# Designing a minibinder against RecF

Our target is the DNA replication and repair protein RecF from Gammaproteobacteria.

Target sequence: MIVEHVEVRCVRNVTEASLDLCPGLNVLVGPNGAGKTALLEALHLLIRGRSFRGRGVSFLLQHGAPALSVHLRGSDPVRGRVTLGMARERSSDTELRLNGEAVRQASVVAGLLPMQLLLPDLAELVFGSPRERRQWLDWGVFHVKHDYVDTLRDYVRSVRQRNAVLRTDDHETLQAWTGRMIELGEAVTEARQEYFDAVRPTVLECLETLAPGLAVTLEYHPGFQGDSLAEEVAESTPRDVKSGATQVGPHRADIRLGSERGRAAGVLSRGQGKALASALRIGQAKALLDEQGARSLFLIDDVWAELDDNHSVRFFGLLDRMDCQILATSTHEPGLAESFGAGRSKVFHVEQGVVSEHDRR

Starting binder: MSKELKKFAEEVVKDIVYGYKDIRFAVELKDGDVIVYLLDKNGKVLKEVDVSGLEDDWDIYFFMNDEIEEVAR

Here is the predicted structure of the unmutated complex.
């Protein structure tokens, strides 16, 4: 899907903005605090259902405004014309519409437009908690396996049911709920492993482009030891009974990022960590493109300040070769817009929440 | 949807914190947003976690499992 038009109303300092995007690189230029990140956040809210700043929808609502809204129009090779919109009044639920019809599930919207987010803290995907890497993995599986969310939901419910039995005198049913949990945990693990094995070569290929000669390993850890979830759960059950909680399973999973000298988080430089995190994000988008023909939208917040010139050229060069659509922010007009090829970039100026477009005669 | 999300958060967080002797919690619906407060045994706020925009019990479970583990150690 390619986004052609975006409208944002009453989000942070942006009262009203209208942007006609090009299929390639779109750059929002302006001083810090002008509203550039607010525009990215509005799109992220529309597609992913929440702010990337870890705050709720009411936090994005412009002071004194009764409501906010975000609307986009785009074209999709399969669906044709797509219109997507959301609106939120203070203290109300978010209303979400696809082609004018109300949508109950935010995951329907998230599935329409694969979206990669690159923030200044990009390297937290490598150096941060296992949660970041699990979210990366599950997001990838979600885009290739349509029943995956139902499997995850059923697994979590089985864990909670088993926990309830662990905590009560009803331990006679423990084996039945443990059996159900194992069956679903194996299904989650199989889906994750299959995806990870499929995407790993593409990630490593992207890393070679972004940081030539950087050798890393990527290993999926399913949240239990050995080849059998059943054996690990059986071994942990005495501890589980004592604690009243399930200790092992795919809810404990991680991706181990390693190098020749140990875990990546302990040995990589910040710049190497950013290159690996970029490779994880770009590799996931490339795998979707290669397997399904699905193009991703890249939201990139002030990444030029964090990349040196050589890394920036490799990074945007790789995105350009993938024919990705990009919406990026910068404090000054970057020369990299020229490197995207003639007519494949567009610059918007943002000041005090107001967006204007350069005349490109 | 926010009232349902608050209910999911209450049920899921209650399940997770059961495994931690010194962690308590409260869930607030504030201006349509759902906030989880992680508390010590005395009621002191250790962390505020905004779960608004999460869909249901499965993603809250994964999200909050890490948050609770972090404040526990």

The structures and the effect of every sequence change are computed predictions, not measurements.

## D31E and E55D

We begin in two binder loops. D31 touches target R88, R90 and S91, while E55 meets target A106 and S107.

The pair is predicted to help binding and becomes our template, the design we build on. E31 forms a salt bridge with R90, and D55 hydrogen-bonds to A106 and S107. Either substitution could be responsible.

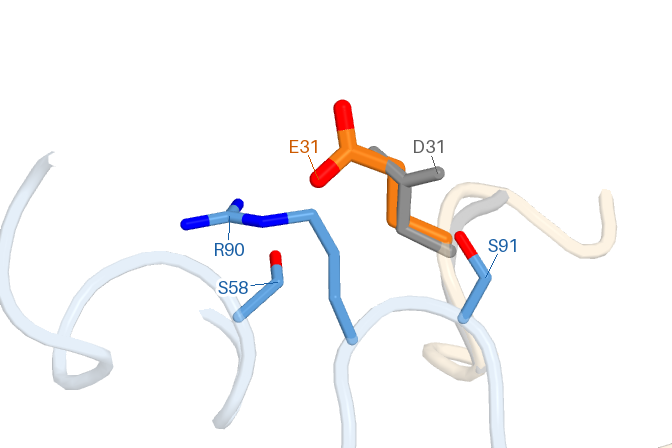
D31E near target S58, R90 and S91, with the old side chain gray, the new one orange and target residues blue. Only one of the repeated predictions is pictured each time, with dashes for its possible hydrogen bonds; a bond that most other predictions lack is treated as absent in the text.

## G19P, D50S, F62Y and E70D

Binder G19 grazes target A245, D50 contacts R50, R55 and G56, and F62 rests against L152, Y155, V156 and H251. E70 has no lasting partner.

Introducing these four raises predicted binding, so this variant is the new template. P19 nestles against target S243 and A245, S50 pairs backbones with G54, Y62 hydrogen-bonds to D138, and D70 brushes S129 and R131. Closer packing and the added hydroxyl plausibly contribute.

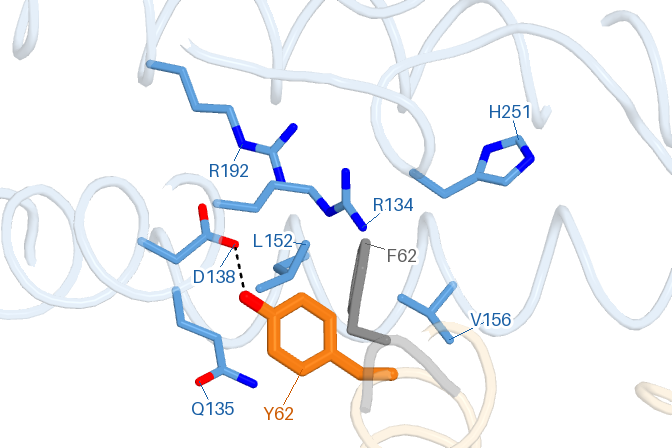
F62Y among target R134, Q135, D138, L152, V156, R192 and H251.

## E11A and D33N

Binder E11 only skims target R160. Strand residue D33 hydrogen-bonds to target V57 and S58 and forms a salt bridge with R88.

In silico, this looks like a major downgrade. A11 still skims R160, and N33 keeps some hydrogen bonds but loses the bridge, suggesting that the charge at 33 matters.

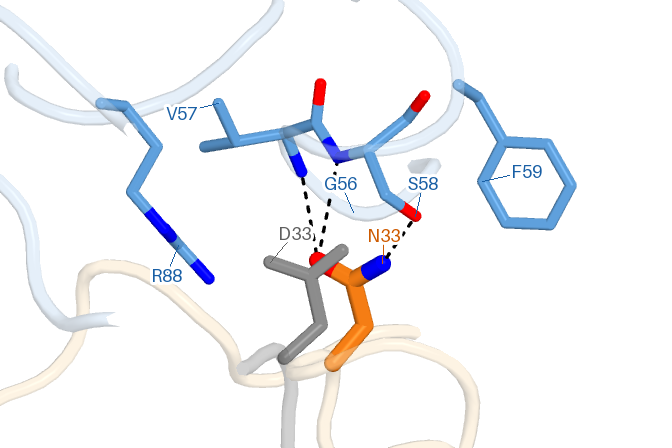
D33N beside target G56, V57, S58, F59 and R88.

## D57L and F63I

In the binder's second helix, D57 bridges target R157 and R160, while F63 lightly touches R50 and Q135.

This variant is predicted to stick far worse than the template. I63 still grazes R50, but leucine cannot pair with arginine, and losing both bridges is the likelier cost.

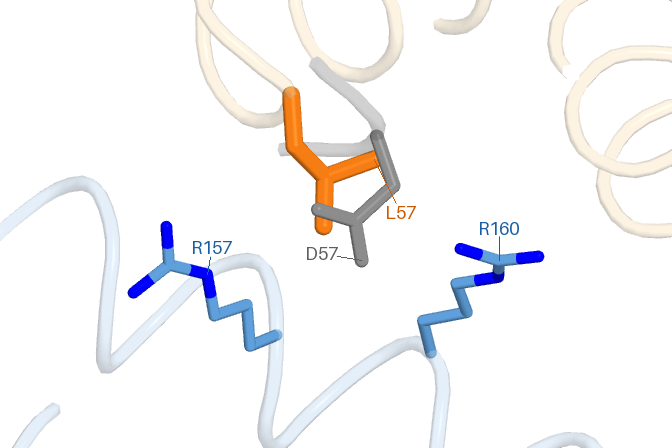
D57L with target R157 and R160.

## G32V and L54M

Binder G32 makes a backbone hydrogen bond to target R88, and L54, in another loop, leans on R50.

Predicted affinity worsens sharply. M54 still meets R50, but V32 trades its hydrogen bond for contact with R90, and binder D15 and Y18 let go of target R167. Perhaps the loop needs glycine's flexibility.

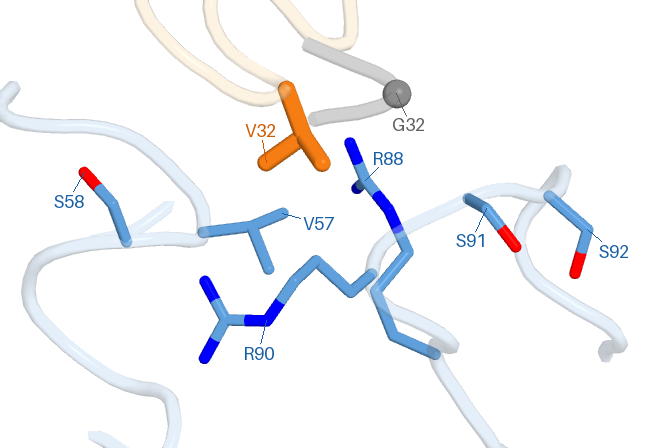
G32V near target V57, S58, R88, R90, S91 and S92.

## F63A and E67M

Back in the second helix, binder F63 brushes target R50 and Q135, and E67 pairs with R131.

Here, modelled binding is much weaker than the template's. No reliable bound arrangement emerges, so we can only suspect the lost charge or aromatic bulk.

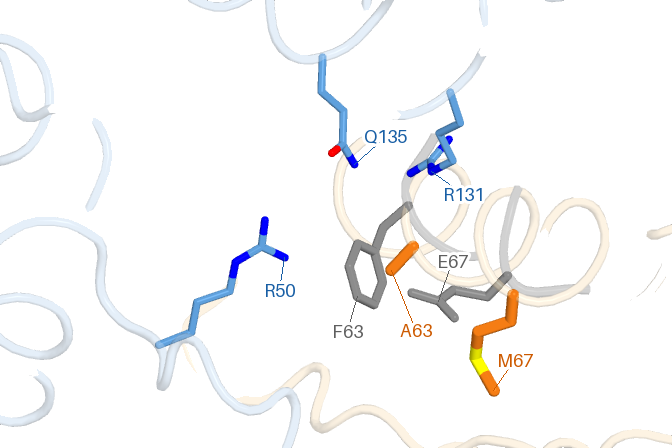
F63A and E67M with target R50, R131 and Q135.

## K30Y and G53S

Binder K30, on the first strand, grazes target S58. Loop residue G53 sits lightly against G49, R50 and A106.

These substitutions hurt predicted binding badly. Y30 reaches target F59 and S53 skims D93 and R104, but binder S52 loses its backbone bond to R50. Replacing glycine may distort that loop.

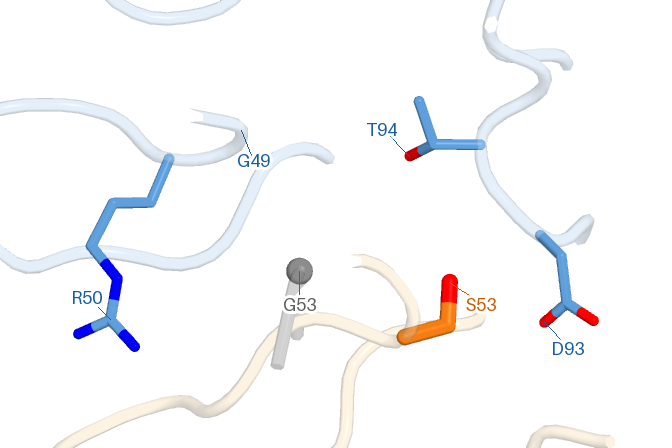
G53S near target G49, R50, D93 and T94.

## D55Y and E67K

In the template, binder D55 lies against target Q105, and E67 bridges to R131.

Introducing this pair greatly lowers expected binding. Y55 finds target G49 and A106, while K67 has no stable partner. A positive charge in place of an acid probably suits R131 poorly.

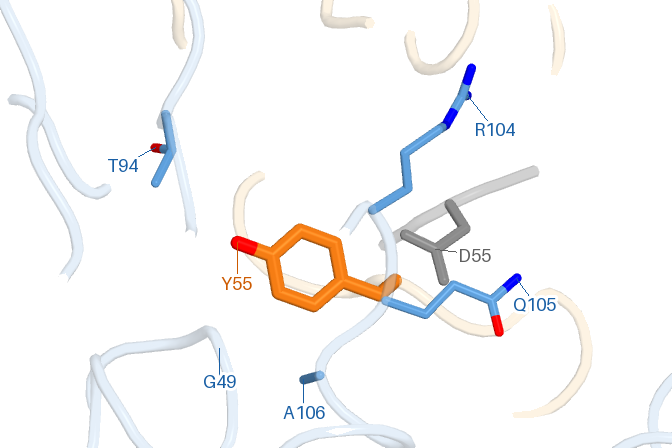
D55Y among target G49, T94, R104, Q105 and A106.

## K47I and D56A

Binder K47, on the third strand, sits near the like charge of target R131. Loop residue D56 pairs with R157.

Computationally, this is a steep step down. Neither new residue holds a target contact, so losing the bridge may outweigh any relief from repulsion.

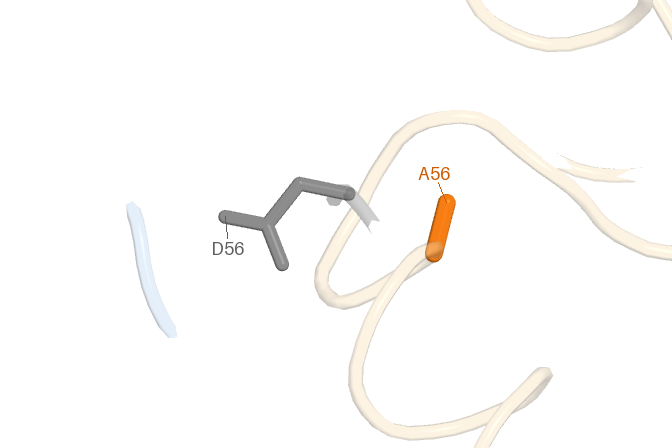
D56A, with the old binder laid onto the new pose and no target residue close enough to draw.

## D56E and D66G

Again we change binder D56, the partner of target R157, together with helical D66, which touches R131 and bridges to R134.

This variant is predicted to hold on better and takes over as template. E56 preserves the bridge, G66 only brushes its arginines, and binder Y62 gains packing against target D138 and L152. Giving up a salt bridge is seldom helpful, and these contacts don't clearly explain the gain.

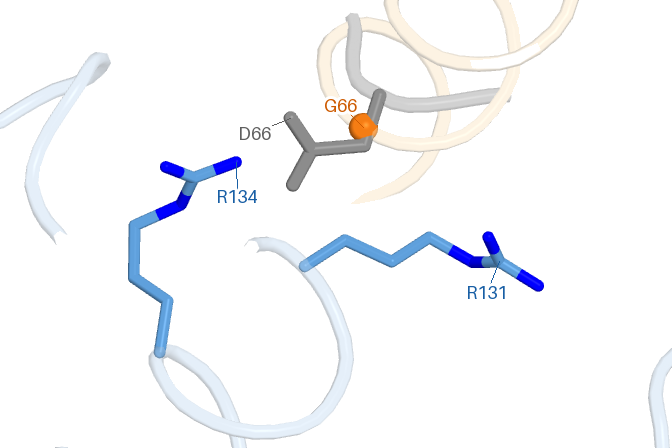
D66G beside target R131 and R134.

## P19W, E31H, D33F and Y61D

Binder P19 rests on target S243 and A245, and E31 and D33 bridge to R90 and R88, respectively. Y61 lies against V156 and R160 and hydrogen-bonds to N163.

Predicted affinity falls steeply, and the complex has no dependable geometry. Removing two acids from an arginine-rich patch may contribute, but we cannot separate the four substitutions.

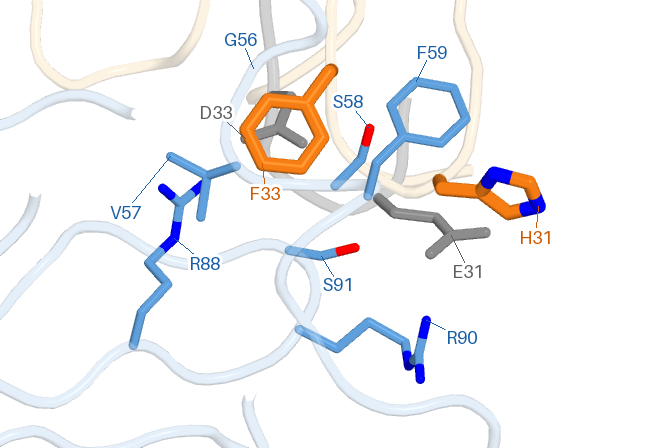
D33F and E31H with target G56, V57, S58, F59, R88, R90 and S91.

## V17L, L38I, S50A and N65S

Binder V17 and L38 make no persistent target contacts. S50 bonds through its backbone to target R50 and G54 and touches R55, while N65 hydrogen-bonds to the H251 backbone.

Modelled binding is on par with the template, which we keep. L17, I38 and S65 stay clear of the target, and A50 retains serine's contacts, so that hydroxyl seems dispensable.

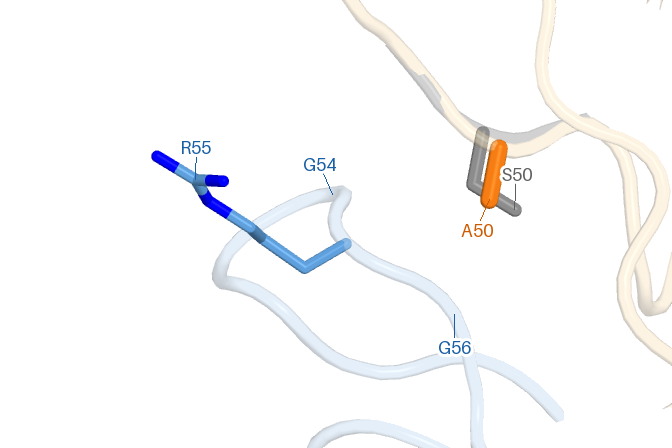
S50A alongside target G54, R55 and G56.

## S50D and Y61M

Binder S50 holds the backbone bonds to target R50 and G54, and Y61 contacts V156, R160 and N163.

The pair is predicted to hurt binding considerably. D50 touches R55 and G56 but loses both backbone bonds, and M61 keeps its packing without the N163 hydrogen bond. Since serine and alanine both fit, position 50 may prefer something small and neutral, though M61 could share the blame.

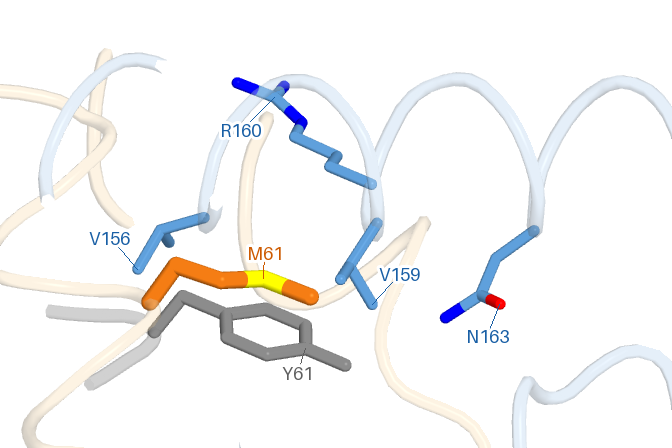
Y61M with target V156, V159, R160 and N163.

## E31D and S52E

Binder E31 bridges to target R90 and bonds through its backbone to R88. S52 makes a backbone bond to R50.

Introducing these leaves predicted binding about level, and the template stands. Both backbone bonds survive. D31 loses the R90 bridge, while E52 gains one to target R88 and a hydrogen bond to T94, so the effects may cancel.

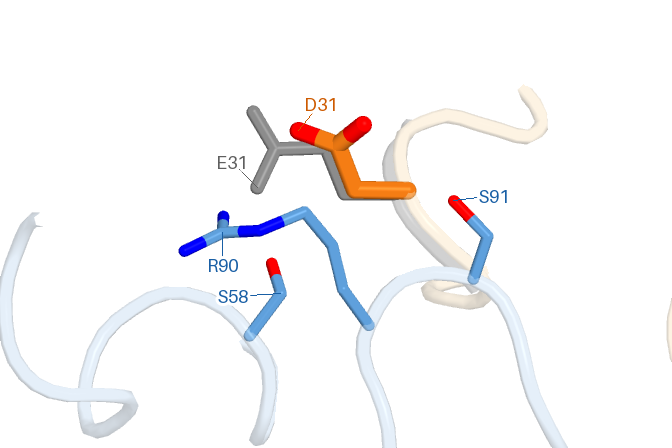
E31D near target S58, R90 and S91.

## What RecF asks of a binder

Our best design carries G19P, D31E, D50S, E55D, D56E, F62Y, D66G and E70D, and is predicted to bind far better than the start.

Final binder: MSKELKKFAEEVVKDIVYPYKDIRFAVELKEGDVIVYLLDKNGKVLKEVSVSGLDEDWDIYYFMNGEIEDVAR

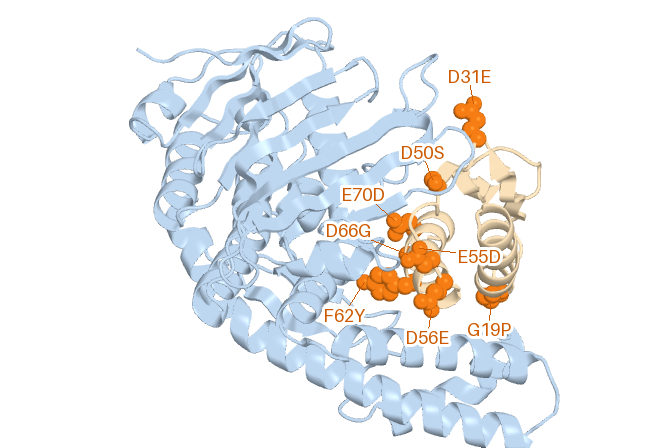
The whole final complex, target pale blue and binder pale orange, with side chains that differ from the start as orange spheres.

Because substitutions always come in groups, these lessons are inferences. Above all, the predictions favor acids facing the target's arginines: binder D33 at R88, aspartate or glutamate at 56 for R157, D57 at R157 and R160, and E67 at R131. Binder D15 and E69 add further bridges, though neither is varied, while the acid at 66 appears expendable.

Between those charges, the models favor aromatic packing, with binder W58 along the target helix from V149 to R157, and tyrosines at 61 and 62 hydrogen-bonding to target N163 and D138. They also favor proline at binder position 19, glycine at 32 and 53, and serine or alanine at 50. What they disfavor is neutralizing or reversing the key acids, or enlarging the small residues in and around the loops that hold target R50 and R88.